Fitting an antibody to the BRD9 bromodomain

The surface this antibody covered on the bromodomain of human BRD9 (bromodomain-containing protein 9) was made of two stretches of loop and the helices beside them. One stretch presented a histidine among prolines and phenylalanines, while the other mixed polar and hydrophobic side chains and led into a lysine-bearing helix.

The BRD9 sequence: NESTPIQQLLEHFLRQLQRKDPHGFFAFPVTDAIAPGYSMIIKHPMDFGTMKDKIVANEYKSVTEFKADFKLMCDNAMTYNRPDTVYYKLAKKILHAGFKMMSKQ

The starting antibody Fv: VH: QVQLVQSGAEVKKPGSSVKVSCKASGGNFNRAEISWVRQAPGQGLEYLGWILVIYGGAKYNEKFKGRVTITADKSTSTAYMELSSLRSEDTAVYYCARRDIGLYGLGALDYWGQGTMVTVSS VL: DVVMTQSPLSLPVTLGQPASISCRSSQSLDDDDVFNPLYWFQQRPGQSPRRLIYKISKRDSGVPDRFSGSGSGTDFTLKISRVEAEDVGVYYCMQDGLWPFTFGQGTKLEIK

Here is the predicted structure of the unmutated complex.
Amino acid sequence: NESTPIQQLLEHFLRQLQRKDPHGFFAFPVTDAIAPGYSMIIKHPMDFGTMKDKIVANEYKSVTEFKADFKLMCDNAMTYNRPDTVYYKLAKKILHAGFKMMSKQ
Amino acid sequence: QVQLVQSGAEVKKPGSSVKVSCKASGGNFNRAEISWVRQAPGQGLEYLGWILVIYGGAKYNEKFKGRVTITADKSTSTAYMELSSLRSEDTAVYYCARRDIGLYGLGALDYWGQGTMVTVSS
Amino acid sequence: DVVMTQSPLSLPVTLGQPASISCRSSQSLDDDDVFNPLYWFQQRPGQSPRRLIYKISKRDSGVPDRFSGSGSGTDFTLKISRVEAEDVGVYYCMQDGLWPFTFGQGTKLEIK
Repeated sequence: NESTPIQQLLEHFLRQLQRKDPHGFFAFPVTDAIAPGYSMIIKHPMDFGTMKDKIVANEYKSVTEFKADFKLMCDNAMTYNRPDTVYYKLAKKILHAGFKMMSKQ
Repeated sequence: QVQLVQSGAEVKKPGSSVKVSCKASGGNFNRAEISWVRQAPGQGLEYLGWILVIYGGAKYNEKFKGRVTITADKSTSTAYMELSSLRSEDTAVYYCARRDIGLYGLGALDYWGQGTMVTVSS
Repeated sequence: DVVMTQSPLSLPVTLGQPASISCRSSQSLDDDDVFNPLYWFQQRPGQSPRRLIYKISKRDSGVPDRFSGSGSGTDFTLKISRVEAEDVGVYYCMQDGLWPFTFGQGTKLEIK
């Protein structure tokens, strides 16, 4: 029932990262229904919801693994979407801001 | 053209619940964020929460935590807002409004429903 | 919560004259030009709100060019270069950069 120190840290990081996405663009897995052909282009999808589930399941053994999933999520958005789209722009912004925020620990 | 049509006015007693519907047409409902905003008589606007239709995931203003439920039915292109444990302070016009979550979205609340007056009185 | 403070709350204006409405946020809304999460809405008497301006300064389709928005950081302005009778109503700013999304208290524009 009790979370570990790493789980507590990662939950803190996730809360701060999700504050940068107040409309939930990255809250849930991307589906082909909203992004045509997505599953053909992106082989390793990631989103904040999946990251939360992995924290709860104690699947992250380090902050580095968590940062890798966050980067994967943002890189996927920048791979699938054109640079002039809101998804690309937000992904680029929160990747930079998120790593900056997490580096202050 | 996107249109949002809401259910009709309601008169409710304190302690009861109300469920307001918001039917969308003329757009891609699955690519919508449907927001709920209220306005008490003679007052300003207050955000209740939103739902991402495709996922059914909703986010609520903590001011209303535990009393507001926002849902969507994709098959009928209809969003719902239910407010429980009604108080006289909940007397307001309730609006739905939408944002397209597509690739080139043009910001929030670009289309609004006509509003639903909910009156809470004993 | 981000508090959005409008000034003035009541704005009587002579037809044909300019009008200006200020909106200040309690926290910076700067977002590196991604969304520019500041909006202006007009609510005419008896009607639903109508979006006028999004992304601080972009006019919605059908909004006359006498309406303009500007600002950055915590300070934002809606200007009407020449007020017309149809402009009567209440104007609200809103931010959607930080949850919960919040509106200003409104500015009632009247013809004097």

All structures and binding effects here were computed, and nothing was measured. Antibody residues are marked HC (heavy chain) or LC (light chain) and numbered sequentially along each chain, while unmarked residues belong to BRD9. A script made each mutant from the best design so far, called the template.

The first mutant was HC Y55I/R99Y/G102F. In CDR-H2, HC Y55 had rested against F28, P29 and I34 and hydrogen-bonded to the P29 backbone. In CDR-H3, HC R99 had hydrogen-bonded to H23 and touched F25, and HC G102 had grazed Y87. The edits were predicted to diminish binding, with some doubt, and were dropped. No reliable bound structure emerged, so contacts could not explain the result.

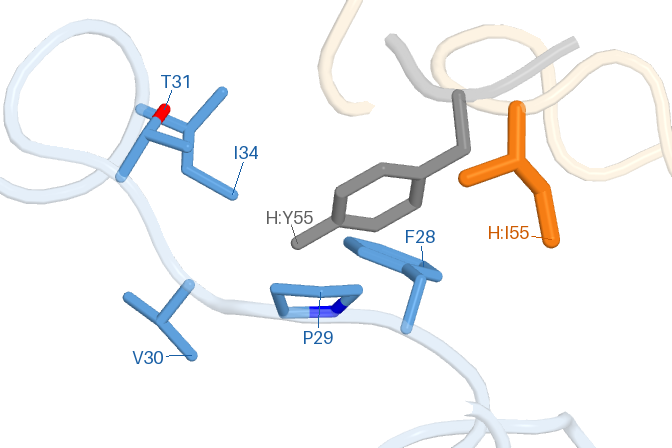
HC Y55I beside F28, P29 and I34, with the old side chain gray, the new one orange and BRD9 residues blue. Dashes in these pictures mark polar contacts in a single prediction; the text follows the consensus of the predictions, so the two can differ.

Next came HC E33Q with LC G97E/W99F. HC E33, in CDR-H1, had hydrogen-bonded to H23. Both CDR-L3 residues had brushed P22, and LC G97 had also brushed R19. A large boost in binding was predicted, and this became the template. HC Q33 bonded to both the side chain and backbone of H23, plausibly because an amide can donate a hydrogen bond where a carboxylate cannot. The edited LC positions stayed peripheral, while K93 traded packing with LC V34 for a salt bridge to LC D30. No single edit could be credited.

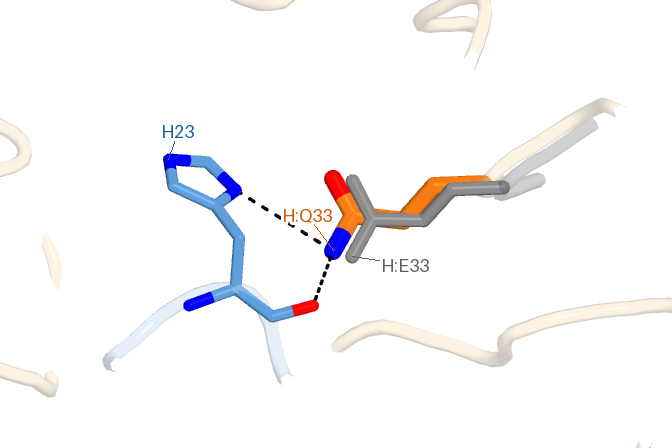
HC E33Q beside H23 of BRD9.

The third mutant combined HC Y104T with LC F35Y/F101L. HC Y104 had lain against D84 and T85, LC F35 of CDR-L1 against F25, V86 and L90, and LC F101 against P22 and H23. Predicted binding hardly moved, and the template stayed. LC Y35 shifted toward P22 and H23 and hydrogen-bonded to the K20 backbone, HC T104 met V86, and LC L101 kept only H23. HC L103 lost its backbone bond to V86, so gains and losses may have cancelled.

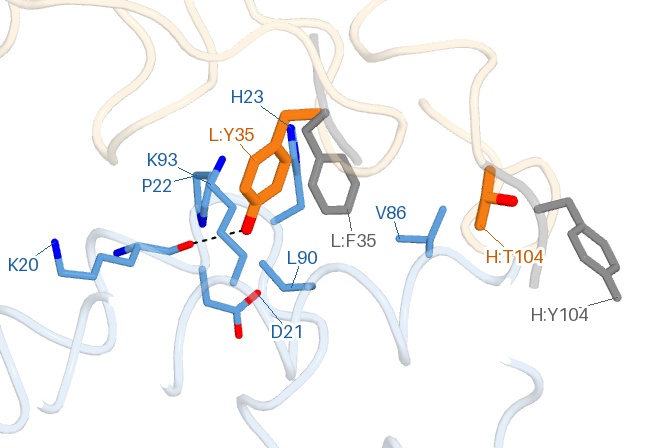
LC F35Y and HC Y104T with K20, P22, H23, V86 and L90.

LC F35Y was then paired with HC L103D/G105F in CDR-H3. HC L103 had touched T85 and Y87 and shared a backbone hydrogen bond with V86, which HC G105 only skimmed. This combination was predicted to boost binding and was carried forward. HC F105 reached H23, F25 and V86, HC D103 kept T85 and the backbone bond, and LC Y35 settled against P22, H23 and F25. A ring in place of glycine may have helped by bridging the two stretches of the site, though this mutant alone could not show that.

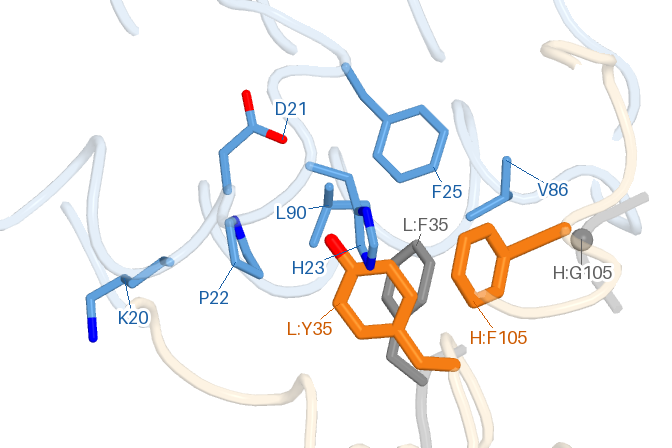
LC F35Y and HC G105F among P22, H23, F25 and V86.

In HC Y55F/L106K/L109F, the tyrosine being replaced now touched just F28, and neither CDR-H3 leucine had a lasting contact with BRD9. The mutant was predicted to diminish binding sharply and was discarded. HC F55 touched F28 and I34, but HC D103 let go of T85 and V86, and HC Y104 lost a hydrogen bond to D84. Changing the leucines may have disturbed the loop that held those residues.

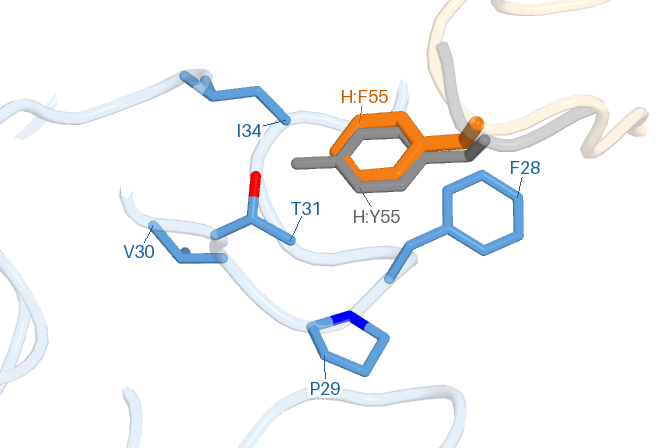
HC Y55F near F28, P29 and I34.

HC Q33T/Y55V shortened the glutamine that bonded to H23 and the tyrosine that leaned on F28. The prediction was that this probably diminished binding, so the template held. HC V55 still met F28, but HC T33 made no stable contact. Threonine was perhaps too short to reach H23, and new contacts nearby, including HC I54 with A33, apparently did not compensate.

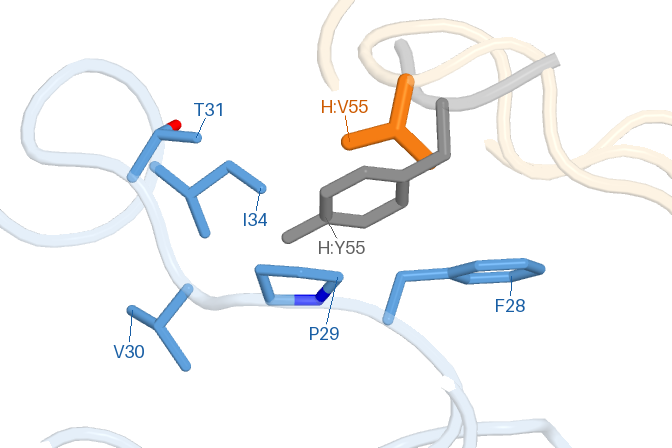
HC Y55V facing F28, P29 and I34.

The seventh mutant, HC Y55F/R99L, removed the hydroxyl from the ring on F28 and replaced an arginine that by now only grazed H23 and F25. It left predicted binding about level and was not kept. HC F55 spread over F28, P29 and I34, and HC L99 met H23, while LC F99 lost P22. The added hydrophobic contact seemed to bring no net benefit.

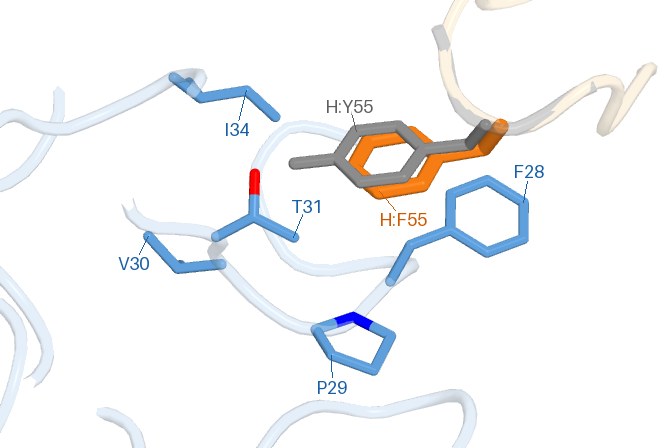
HC Y55F alongside F28, P29 and I34.

HC Y55F was also tried with LC F101L. The old residues had contacted F28 and the P22–H23 pair, respectively. Together the edits were predicted to boost binding slightly, giving a new template. HC F55 touched F28 and I34, and LC L101 retained H23. Elsewhere, HC W50 gained F28 and LC L98 gained K20. Phenylalanine suited its nonpolar neighbors, but the improvement may have come from small adjustments across the interface.

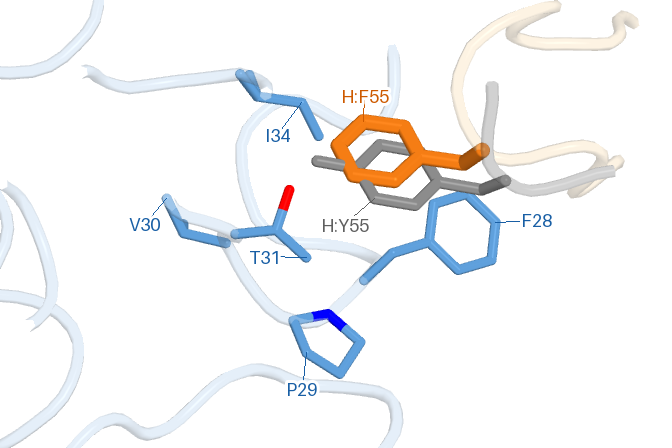
HC Y55F with the BRD9 loop residues F28, P29, V30, T31 and I34.

HC A32L/R99L/L109F followed. HC R99 now lay against F25, while the other two positions had no regular BRD9 partner. Binding was predicted to stay much the same, and the template was retained. HC L99 met H23, and HC I101 and HC Y104 picked up F25. Those gains may have offset the loss of CDR-H3 hydrogen bonds to D84 and V86.

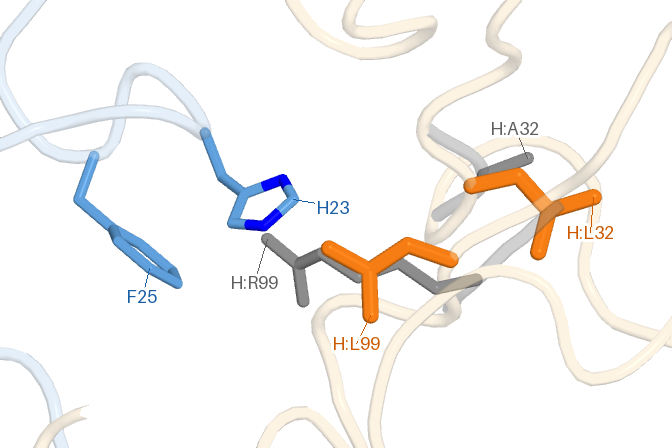
HC R99L and HC A32L with H23 and F25.

HC R99L/Y104T replaced the same arginine along with the tyrosine that covered D84 and T85 and hydrogen-bonded to D84. This pair was predicted to diminish binding and was set aside. HC L99 again met H23, but HC T104 found no steady partner and HC D103 slipped off T85. Losing the ring's reach was a plausible cause. In the third mutant, where the same edit came with no net cost, the threonine had found V86.

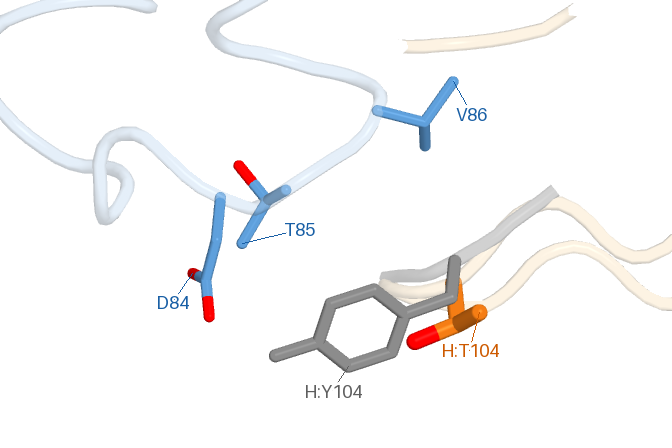
HC Y104T near D84, T85 and V86.

In HC A32L/R99L/L106K, only the arginine had been in steady contact, with F25. Diminished binding was predicted, and the edits were dropped. HC L99 touched H23, the other new side chains stayed off BRD9, and the bonds to D84 and V86 disappeared. The ninth mutant had lost those too, so they did not explain the difference. That mutant carried HC L109F instead of HC L106K, which cast suspicion on the lysine, perhaps for putting charge where the antibody needed hydrophobic support.

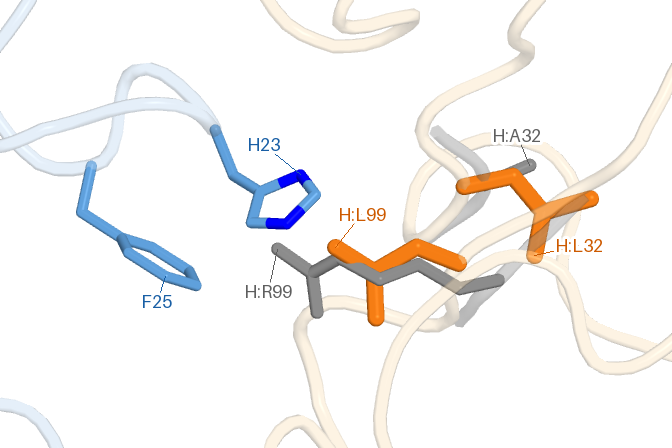
HC A32L and HC R99L shown with H23 and F25.

HC R31K/R99L changed two arginines, one in CDR-H1 with no persistent contact in this template and the one on F25. The predicted effect on binding was negligible, so neither edit was kept. HC K31 remained free and HC L99 met H23, while HC Q33 switched its hydrogen bond from that histidine's side chain to its backbone. It looked like an even exchange.

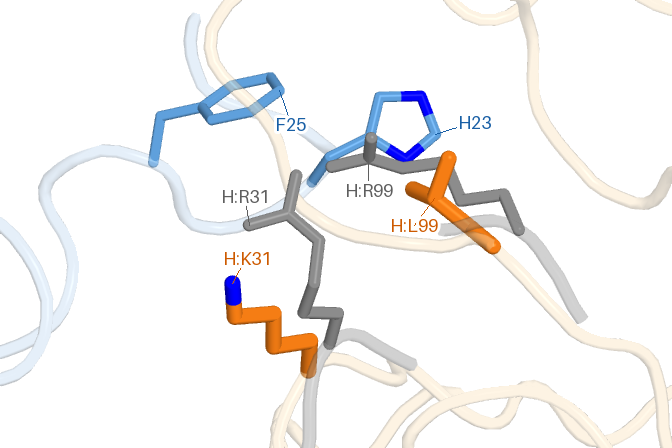
HC R99L and HC R31K with H23 and F25.

Another mutant joined HC K59T/R99D to LC D32Q. HC K59 had brushed Q18, HC R99 had touched F25, and LC D32 had formed a salt bridge with K93. Predicted binding was essentially unchanged, and the template stood. None of the new residues held a contact, and LC D30 swapped its own salt bridge to K93 for a backbone hydrogen bond. These charge pairs may have been worth little, as is common for salt bridges exposed to water.

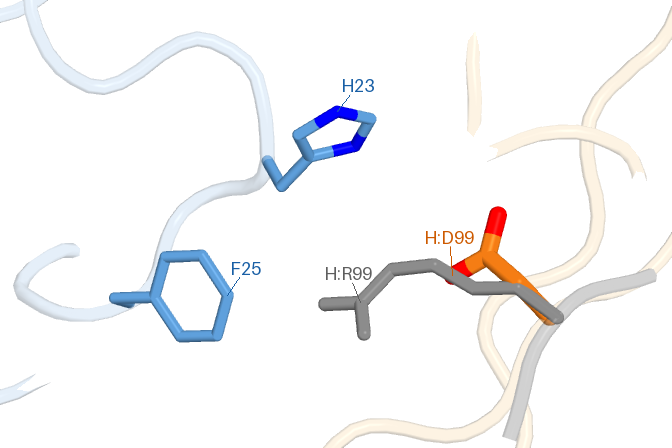
HC R99D beside H23 and F25.

HC D103L with LC V34I/Y35F restored two starting residues and enlarged a valine resting on K89. HC D103 had held T85 and V86, while LC Y35 now only skimmed P22 and H23. The mutant was predicted neither to boost nor to diminish binding appreciably and was not adopted. HC L103 kept the backbone bond and regained Y87, LC I34 stayed on K89, and LC F35 met V86, L90 and K93. Since two of the fourth mutant's edits could be undone, HC G105F looked like the main source of that earlier gain.

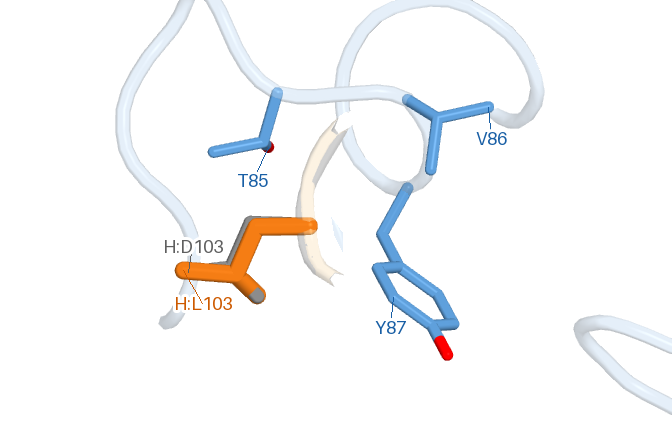
HC D103L next to T85, V86 and Y87.

HC F105V with LC D96N altered the ring spanning H23, F25 and V86 and a CDR-L3 aspartate that pressed against H23 and hydrogen-bonded to it. The pair was predicted to diminish binding greatly and was rejected. LC N96 kept the hydrogen bond, but HC V105 lost steady contact, and CDR-H3 gave up its bonds to D84 and V86. Valine was probably too small to bridge the site, although removing the aspartate's charge could also have mattered.

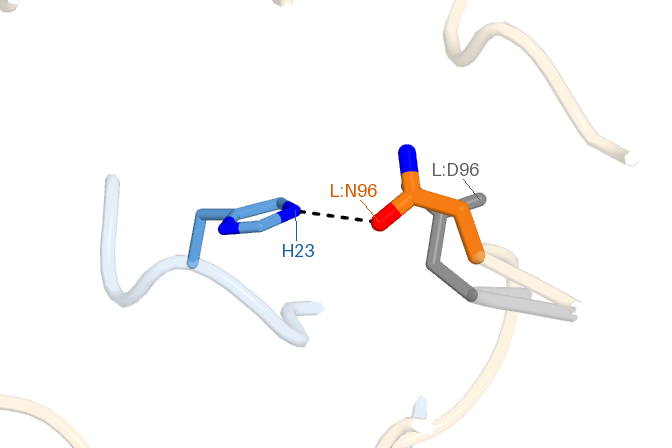
LC D96N beside H23 of BRD9.

The best design overall was therefore the eighth mutant, carrying HC E33Q/Y55F/L103D/G105F and LC F35Y/G97E/W99F/F101L. Together these edits were predicted to boost binding greatly over the start, with a confidently modelled interface.

Its sequence: VH: QVQLVQSGAEVKKPGSSVKVSCKASGGNFNRAQISWVRQAPGQGLEYLGWILVIFGGAKYNEKFKGRVTITADKSTSTAYMELSSLRSEDTAVYYCARRDIGDYFLGALDYWGQGTMVTVSS VL: DVVMTQSPLSLPVTLGQPASISCRSSQSLDDDDVYNPLYWFQQRPGQSPRRLIYKISKRDSGVPDRFSGSGSGTDFTLKISRVEAEDVGVYYCMQDELFPLTFGQGTKLEIK

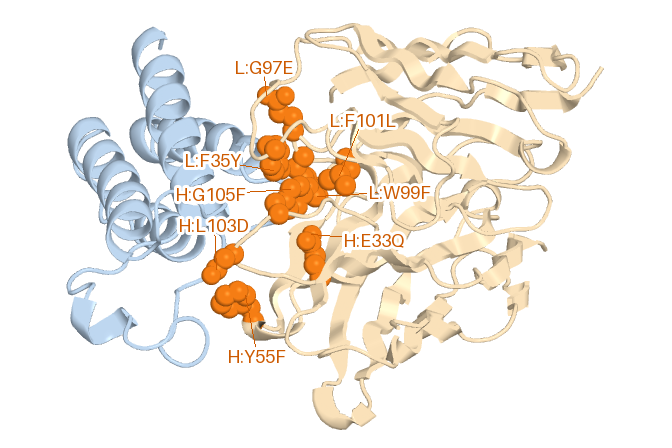
The whole final complex, with BRD9 pale blue, the antibody pale orange and side chains that differ from the start as orange spheres.

The predictions favored a binder that surrounded H23, with an amide at HC 33 and an aspartate at LC 96 for hydrogen bonding and a large aromatic at HC 105 reaching across to F25 and V86. Hydrophobic side chains at HC 50, 52, 54 and 55 covered F28 and I34, and both mutants without a ring at HC 55 probably fared worse. On the other stretch, tyrosine at HC 104 held D84 and T85, while HC 103 bonded to V86 through its backbone as either leucine or aspartate.

HC 99 accepted arginine, leucine or aspartate, and the salt bridges to K93 appeared dispensable. The changes to avoid, all inferred from combined edits, were lysine at HC 106 and smaller side chains at HC 33, HC 105 and, once the neighboring phenylalanine was in place, HC 104.